User: The target is a bacterial plasmid stabilization protein: MKILFSKKAEKYLASLPPRIALHILDRIQKIPEGDIKPLSGRKGEYRLRMGKYRVLFFIEKEDIYVVKIDTRGDIYKH

The starting antibody Fv, numbered sequentially along each chain, is: VH: QVQLQQPGSELVRPGASVKLSCKASGYNFTNYVIHWVKQRPGQGLEWIGNIRPRFGSTNYNEKFKRKATLTVDTSSNTAYMELSSLTSEDSAVYFCTVLSSDYWGQGTSVTVSS VL: DVVMTQTPLSLPVSLGDQASISCRSSQSLLDEFGINRLHWYLQKPGQSPKLLIYKASNRESGVPDRFSGSGSGTDFTLKISRVEAEDLGVYFCSQSYDLPYTFGGGTKLEIK

Co-folded model of the target and the binder:
Amino acid sequence: MKILFSKKAEKYLASLPPRIALHILDRIQKIPEGDIKPLSGRKGEYRLRMGKYRVLFFIEKEDIYVVKIDTRGDIYKH
Amino acid sequence: QVQLQQPGSELVRPGASVKLSCKASGYNFTNYVIHWVKQRPGQGLEWIGNIRPRFGSTNYNEKFKRKATLTVDTSSNTAYMELSSLTSEDSAVYFCTVLSSDYWGQGTSVTVSS
Amino acid sequence: DVVMTQTPLSLPVSLGDQASISCRSSQSLLDEFGINRLHWYLQKPGQSPKLLIYKASNRESGVPDRFSGSGSGTDFTLKISRVEAEDLGVYFCSQSYDLPYTFGGGTKLEIK
Repeated sequence: MKILFSKKAEKYLASLPPRIALHILDRIQKIPEGDIKPLSGRKGEYRLRMGKYRVLFFIEKEDIYVVKIDTRGDIYKH
Repeated sequence: QVQLQQPGSELVRPGASVKLSCKASGYNFTNYVIHWVKQRPGQGLEWIGNIRPRFGSTNYNEKFKRKATLTVDTSSNTAYMELSSLTSEDSAVYFCTVLSSDYWGQGTSVTVSS
Repeated sequence: DVVMTQTPLSLPVSLGDQASISCRSSQSLLDEFGINRLHWYLQKPGQSPKLLIYKASNRESGVPDRFSGSGSGTDFTLKISRVEAEDLGVYFCSQSYDLPYTFGGGTKLEIK
């Protein structure tokens, strides 16, 4: 099993405090465990929720493709 | 060894329904999406839809969303596709497949006899 | 829907010939991971499709190295360097970029 990150997801992880980034990475490694729901739409994607964070991903050939990571409600926007 | 077992053929009447089975073995059934593909004689492949056994969630090709219903039984590791209101255009071979890992059933040949 | 256009529809060859099959998509298949979501299958009579090439250029396990895939974005090519009798059948390209997944119309590789 490999975990691949989009450029957008990598950039977001790099912007987080290291402790939080590692916690998110730990949860991603445990997929399909966790608070996971399928998303409607053309891409066949899932959402992993962990606290205020949301991880958008899909699975192909047992590999996990992380498309986007953000916060629910976008607490850091003004 | 991974297997997707499908019945070889089904003969059905126009206007009836048929429920095709796809029994999986040799892998963790709930971890992989099951896809269904139609092939009419001398024609290409058409993607019908898929189902995620863990969630029971489905995606359908718009062309088939009034024709096909996808379900799973995780206790028996079996996926099902029900085809309704059968016509001669539904006569085809129907495959179940785990596309991501290239596991294919051998296909069920459905014949709608007028 | 992503339209997949395959050429030629029929490809007569002699054994030992090089064969080349083209697949063009109506939109780019290059995703945000830098991966082309284009795959090649061979279907022999009475059999299910078998994967030859995935993600444009990767040979599936057990596929001979005389098969190669190339291309990016919208234009893709499958090449067979020396056709053998076991290579005869119908070749399909497919895309897994967007739902619904779609297939090319097929190329029948057959003896001249």

Model: All structures and binding changes here are computational predictions, not experimental observations.

User: What happens with heavy-chain p.Arg52Val plus light-chain p.Arg37Tyr?

Model: Heavy-chain Arg52 hydrogen-bonds to target Tyr46 and the Gly44 backbone, while light-chain Arg37 rests on target Phe58 and forms a salt bridge with Glu60. The mutant comes out far behind the start in the prediction. It has no reliable placement on the target, so its contacts are unknown. Losing those polar links may be responsible, but the swaps cannot be judged separately. The start remains the running best.

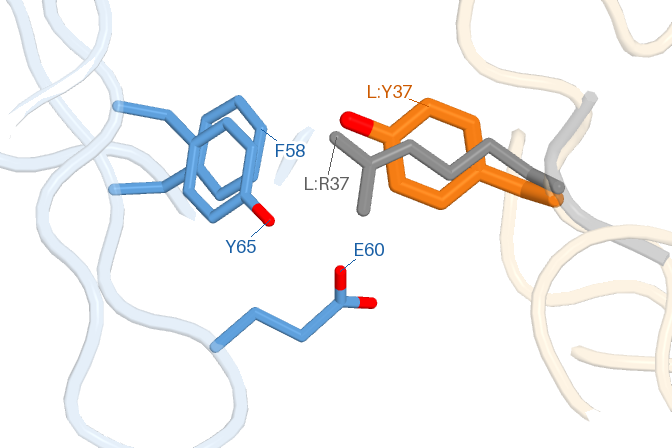
Light-chain p.Arg37Tyr overlaid on the earlier pose, with the old side chain gray, the new one orange, and target Phe58, Glu60 and Tyr65 blue. Dashes in these pictures mark polar contacts in a single prediction; the text counts only contacts that most of the models share.

User: What about light-chain p.Asp98Trp?

Model: Asp98 lies against target Arg42 and pairs with its charge. The mutant comes out about level in the prediction and is not kept. Tryptophan only grazes Arg42, and light-chain Leu99 loses its backbone hydrogen bond there. A new contact between light-chain Tyr97 and target Lys43 may offset the losses.

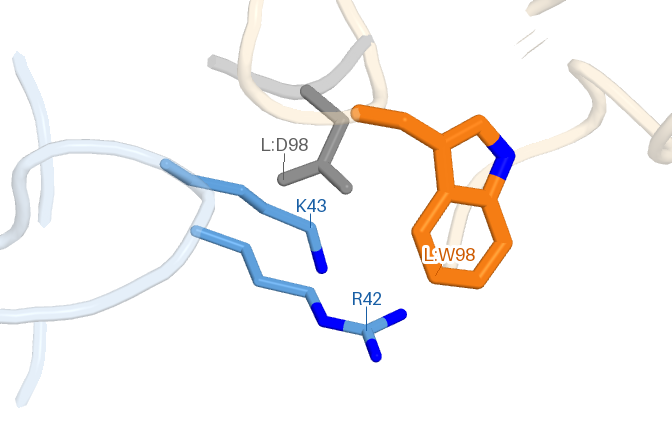
Light-chain p.Asp98Trp beside target Arg42 and Lys43.

User: And light-chain p.Gly34Asp together with p.Leu99Phe?

Model: Gly34 has no consistent contact. Leu99 touches target Arg42 and Lys43, sharing a backbone hydrogen bond with Arg42. The modelled interface improves, and this mutant becomes the running best. Asp34 forms a salt bridge with target Lys7. Phe99 keeps leucine's contacts, adds a hydrogen bond from its backbone to Arg42 and reaches Gly44, while light-chain Glu32 meets target Ser6. Charge pairing and the ring's broader coverage of the loop could each contribute.

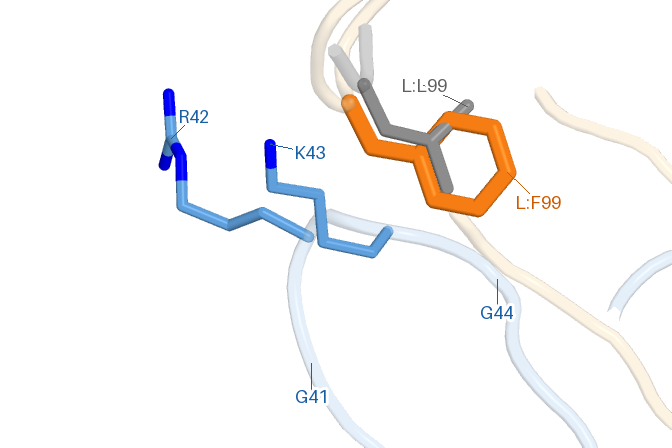
Light-chain p.Leu99Phe with the target loop from Gly41 to Gly44.

User: How does light-chain p.Phe33Tyr with p.Phe99Ser fare?

Model: Phe33, in CDR-L1, nestles among target Leu4, Phe5, Ser6, Phe58, Tyr65, Val66 and Val67, and Phe99 covers target Arg42 to Gly44. This mutant is expected to be a much weaker binder than the running best. No dependable bound structure emerges. A hydroxyl may suit the largely hydrophobic patch poorly, and serine may be too small for the loop; either could explain the result.

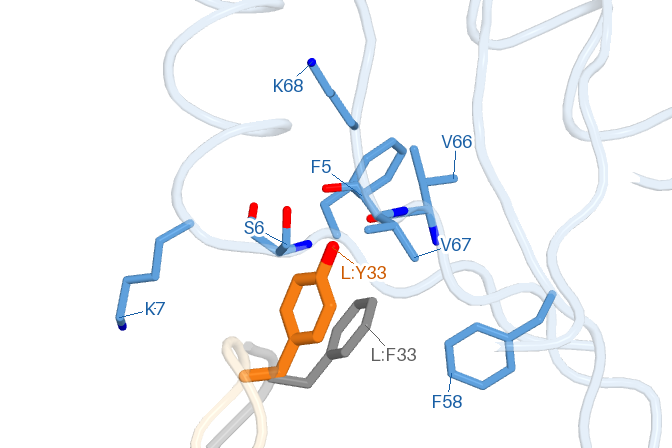
Light-chain p.Phe33Tyr overlaid on the earlier pose, near target Phe5, Ser6, Phe58, Val66 and Val67.

User: What does light-chain p.Glu32Lys do?

Model: Glu32 sits against target Ser6 and Val67. With lysine, the design is predicted to bind far more weakly, and the swap is dropped. Its position on the target becomes uncertain. Target Lys8 and Lys68 lie nearby in the earlier structure, so repulsion between positive charges is a plausible cause.

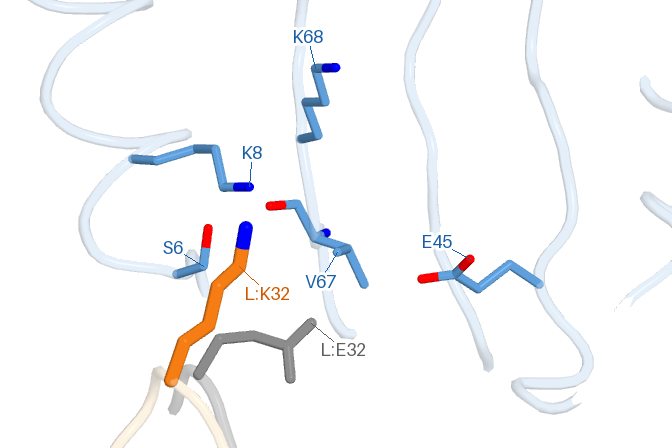
Light-chain p.Glu32Lys overlaid on the earlier pose, with target Ser6, Lys8, Glu45, Val67 and Lys68.

User: What about heavy-chain p.Arg52Glu?

Model: In the running best, this CDR-H2 arginine leans on target Tyr46. The mutant comes out ahead in the prediction, so Glu52 is carried forward. Glutamate hardly reaches Tyr46, but light-chain Tyr97 gains a backbone hydrogen bond to target Lys43, and light-chain Asp98 a salt bridge to it. Light-chain Glu32 loses its contact with target Ser6. The benefit may be indirect, through a shift in how the antibody sits.

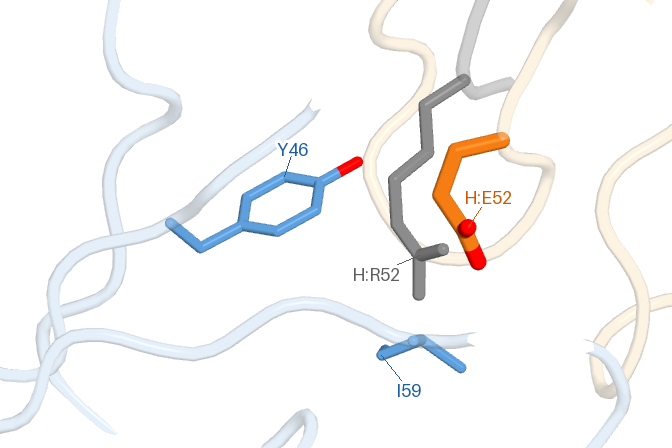
Heavy-chain p.Arg52Glu near target Tyr46 and Ile59.

User: And heavy-chain p.Glu52Val at that same position?

Model: Glu52 makes only glancing contact with target Tyr46. The modelled interface deteriorates with valine, so glutamate stays. Valine actually packs more fully against Tyr46, which means the contacts do not explain the loss. Negative charge may matter more here than contact with the ring.

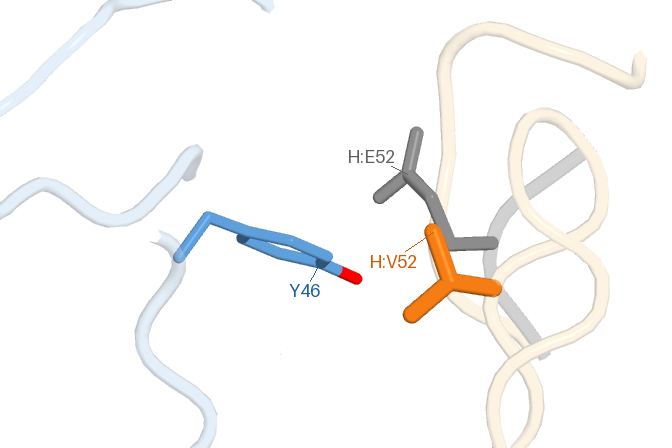
Heavy-chain p.Glu52Val beside target Tyr46.

User: What does light-chain p.Phe99Ser do alone?

Model: Phe99, in CDR-L3, spans target Arg42, Lys43 and Gly44, and its backbone hydrogen-bonds to Arg42. The mutant is predicted to bind much more weakly and is set aside. Serine touches only Arg42, without those hydrogen bonds. Light-chain Tyr97 and Asp98 also lose their links to target Lys43, although light-chain Glu60 gains a salt bridge with target Lys61. The large side chain probably helps seat its neighbours against the target loop.

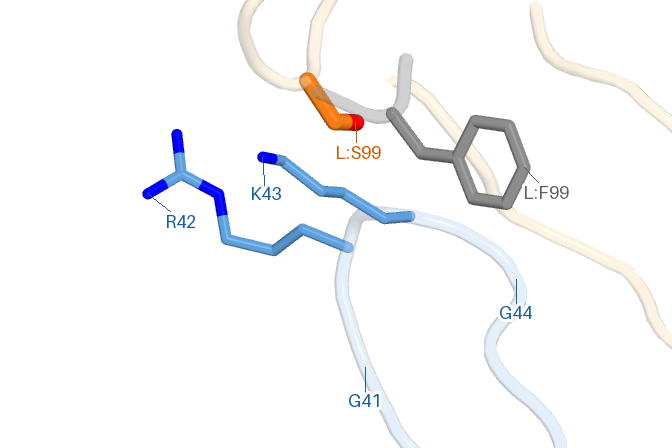
Light-chain p.Phe99Ser with target Gly41, Arg42, Lys43 and Gly44.

User: How about heavy-chain p.Ser101Gln?

Model: Ser101, in CDR-H3, just brushes target Lys61. The mutant comes out far behind in the prediction, leaving the running best unchanged. Glutamine skims target Lys61 and Glu62, and heavy-chain Phe55 gains contact with target Pro38. These changes do not account for so large a loss, though the antibody loop may need a small residue here.

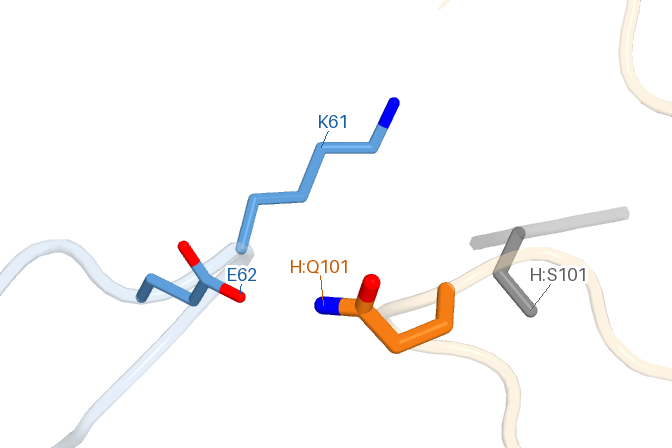
Heavy-chain p.Ser101Gln near target Lys61 and Glu62, with the old binder overlaid on the new pose.

User: What follows from light-chain p.Pro100Ala?

Model: Pro100 has only marginal contact with target Arg42. The mutant is expected to be a weaker binder, so proline stays. Alanine grazes target Lys43. Light-chain Tyr97 and Asp98 lose their bonds to that lysine, and Asp98 no longer rests on Arg42, despite gains elsewhere such as light-chain Phe99 meeting target Phe58. Proline's rigidity likely holds CDR-L3 in a useful shape.

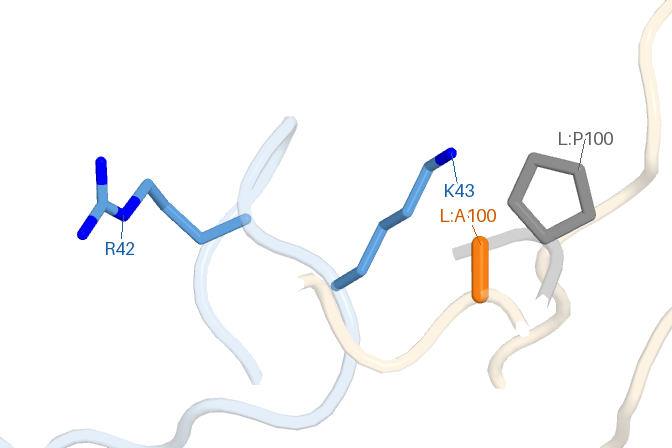
Light-chain p.Pro100Ala beside target Arg42 and Lys43.

User: And light-chain p.Asp98Glu?

Model: Asp98 now touches target Arg42 and forms a salt bridge with Lys43. The mutant is predicted to bind more tightly and becomes the running best. Glu98 lies against both residues, with its salt bridge going to Arg42. The extra methylene probably lets the same negative charge fit this basic loop more comfortably.

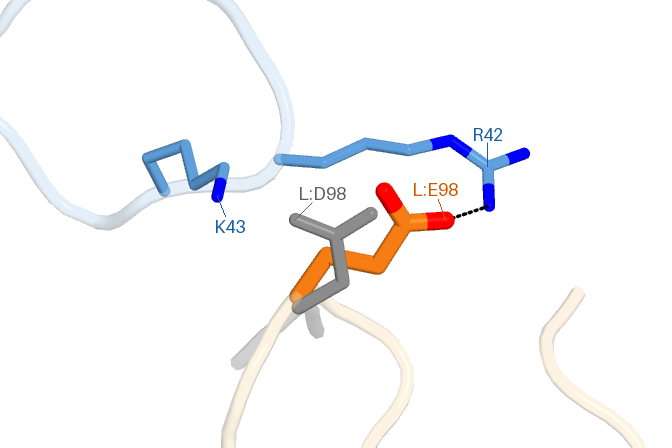
Light-chain p.Asp98Glu with target Arg42 and Lys43.

User: What about heavy-chain p.Glu52Val combined with light-chain p.Ile35Leu?

Model: In this running best, heavy-chain Glu52 rests on target Tyr46, and light-chain Ile35 scarcely meets target Tyr65. The modelled interface deteriorates sharply, and neither swap is kept. Val52 and Leu35 only brush those respective tyrosines. Heavy-chain Phe55 leaves target Pro32, heavy-chain Ser57 loses its hydrogen bond to target Tyr46, and light-chain Phe99 leaves target Lys43. Valine is unfavorable alone in the earlier mutant, so it probably contributes, but leucine's share is unknown.

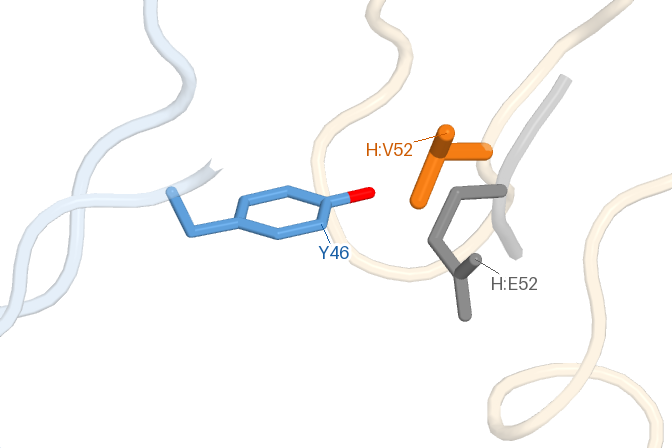
Heavy-chain p.Glu52Val next to target Tyr46.

User: How does light-chain p.Glu98Ala fare?

Model: Glu98 contacts target Arg42 and Lys43, pairing with the arginine's charge. Alanine comes out behind in the prediction, so Glu98 is retained. Ala98 keeps only packing against Arg42. That arginine gains light-chain Glu32 and Tyr97 as partners but loses a salt bridge with light-chain Asp1 and a hydrogen bond from light-chain Phe99, while Tyr97 stops packing against Lys43. Since tryptophan roughly matches aspartate earlier, glutamate's advantage may lie in reach and charge together.

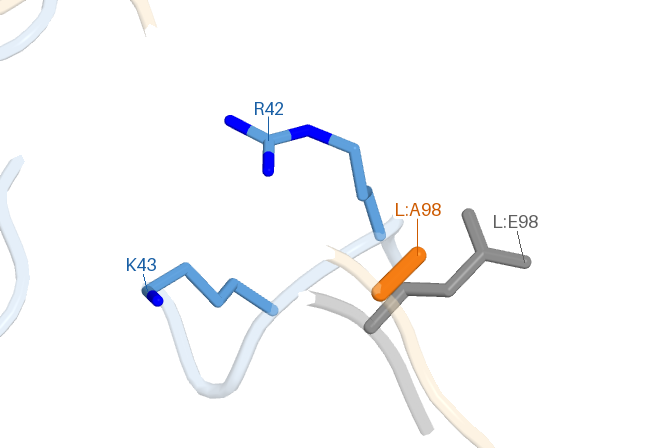
Light-chain p.Glu98Ala near target Arg42 and Lys43.

User: What happens with light-chain p.Phe33Leu?

Model: Phe33 occupies the patch formed by target Leu4 to Ser6, Phe58, and Tyr65 to Val67. The mutant is expected to be a far weaker binder, and the running best stands. Its bound arrangement is too uncertain to read. Leucine is hydrophobic too, so the patch seems to need phenylalanine's size and flat shape as well.

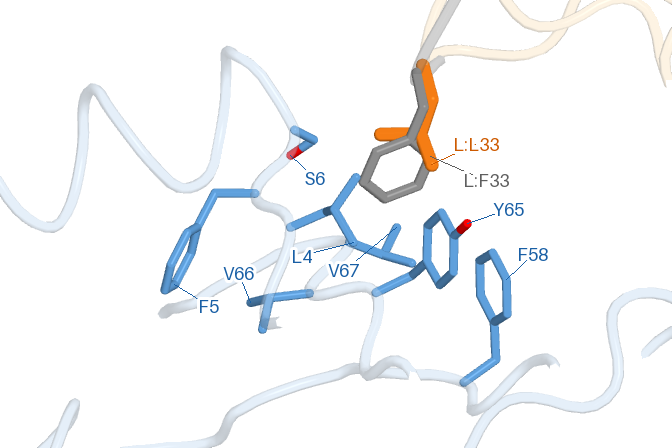
Light-chain p.Phe33Leu overlaid on the earlier pose, among target Leu4 to Ser6, Phe58, and Tyr65 to Val67.

User: And light-chain p.Lys55Arg?

Model: Lys55, in CDR-L2, forms a salt bridge with target Glu60. The mutant is predicted to bind much more weakly, so lysine stays. Arginine instead pairs with target Asp63 and hydrogen-bonds to Tyr65 and the Glu60 backbone. Other contacts shift both ways, with losses including heavy-chain Ser57 to target Tyr46 and light-chain Glu98 to target Lys43. The bulkier group may displace the antibody, its new bonds failing to replace the original charge pair.

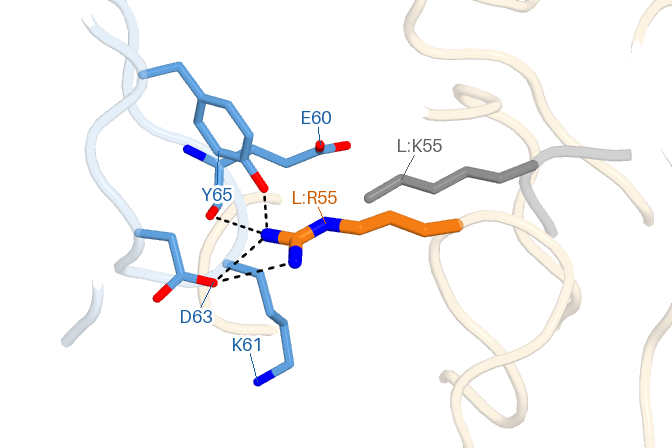
Light-chain p.Lys55Arg with target Glu60, Lys61, Asp63 and Tyr65.

User: What about light-chain p.Phe33Ile?

Model: Phe33 lies against the target strands carrying Leu4, Phe5, Phe58 and Tyr65 to Val67, and touches Ser6. This mutant comes out far behind in the prediction and is discarded. It has no trustworthy placement. Branched isoleucine, like leucine, probably cannot reproduce the ring's fit.

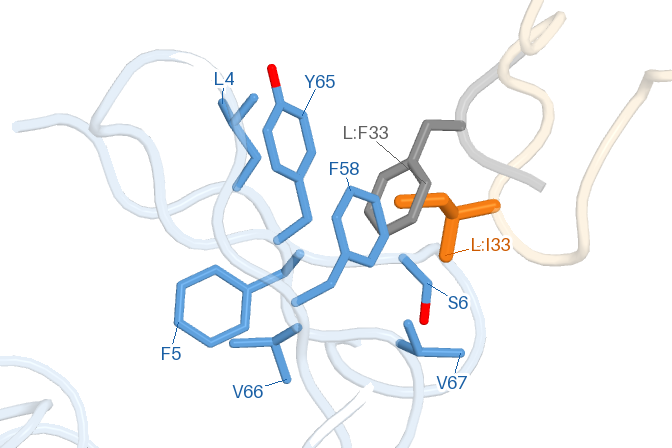
Light-chain p.Phe33Ile among target Leu4 to Ser6, Phe58, and Tyr65 to Val67.

User: What does light-chain p.Arg37Leu do?

Model: Arg37, in CDR-L1, forms a salt bridge with target Glu60, alongside light-chain Lys55. The modelled interface deteriorates greatly, so arginine is kept. New contacts cannot be assigned with confidence. Removing a positive partner of Glu60 is the likely cause, consistent with the earlier double mutant carrying tyrosine here.

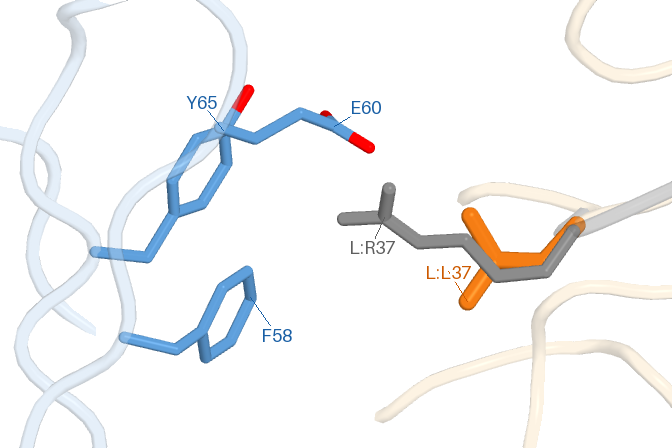
Light-chain p.Arg37Leu overlaid on the earlier pose, near target Phe58, Glu60 and Tyr65.

User: How about heavy-chain p.Tyr32Gln with p.Arg54Ile?

Model: Tyr32 touches target Lys61 and Glu62 and hydrogen-bonds to the latter, while Arg54 rests on target Pro32. Predicted binding is essentially unchanged, and the swaps are not adopted. Gln32 only grazes Lys61, but Ile54 keeps the Pro32 contact, and heavy-chain Asn31 now meets target Glu62. That may compensate, though opposing effects of the two swaps could also cancel.

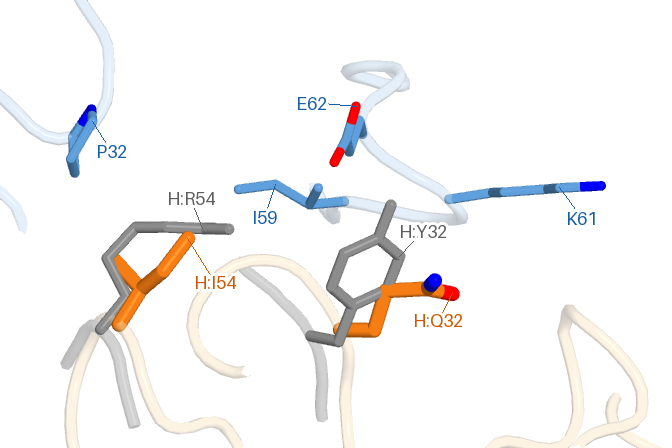
Heavy-chain p.Tyr32Gln and p.Arg54Ile with target Pro32, Ile59, Lys61 and Glu62.

User: Which design is best overall?

Model: It carries heavy-chain p.Arg52Glu and light-chain p.Gly34Asp, p.Asp98Glu and p.Leu99Phe. It comes out far ahead of the start in the prediction, with a confidently modelled interface.

Its sequence is: VH: QVQLQQPGSELVRPGASVKLSCKASGYNFTNYVIHWVKQRPGQGLEWIGNIEPRFGSTNYNEKFKRKATLTVDTSSNTAYMELSSLTSEDSAVYFCTVLSSDYWGQGTSVTVSS VL: DVVMTQTPLSLPVSLGDQASISCRSSQSLLDEFDINRLHWYLQKPGQSPKLLIYKASNRESGVPDRFSGSGSGTDFTLKISRVEAEDLGVYFCSQSYEFPYTFGGGTKLEIK

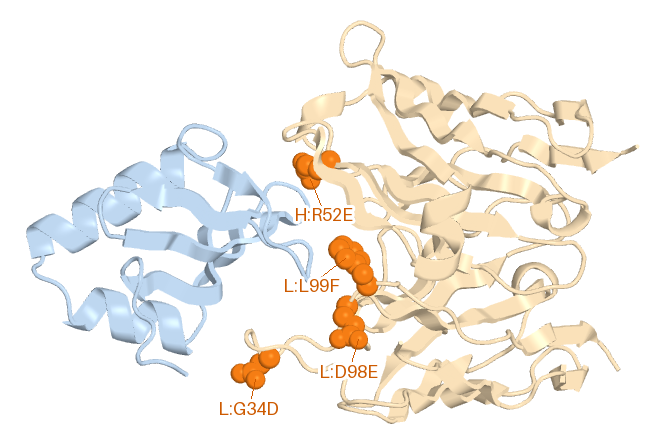
The whole final complex, with the target pale blue, the binder pale orange and the side chains that differ from the start as orange spheres.

User: What does this target want from a binder?

Model: The predictions favor a light chain that matches three target surfaces. The hydrophobic patch around target Phe58 and Tyr65 takes phenylalanine at light-chain 33. Target Glu60 takes positive charges from light-chain Arg37 and Lys55. The basic loop at target Arg42 and Lys43 takes a long acidic side chain and a broad ring, light-chain Glu98 and Phe99, probably positioned by Pro100. Light-chain Asp34 is less certain, since it is never tested alone and its salt bridge is absent from the final interface.

On the heavy chain, the predictions favor glutamate at 52 beside target Tyr46, with Phe55 and Ser57 covering that tyrosine and its surroundings. Heavy-chain 32 and 54 appear more tolerant, at least when changed together.

They argue against aliphatic residues at light-chain 33, lysine at light-chain 32, losing the charge at light-chain 37, small side chains at light-chain 98 or 99, and glutamine at heavy-chain 101. Even arginine for lysine at light-chain 55 is strongly disfavored, so the predictions appear to reward the precise fit of a side chain more than similar chemistry or added contacts.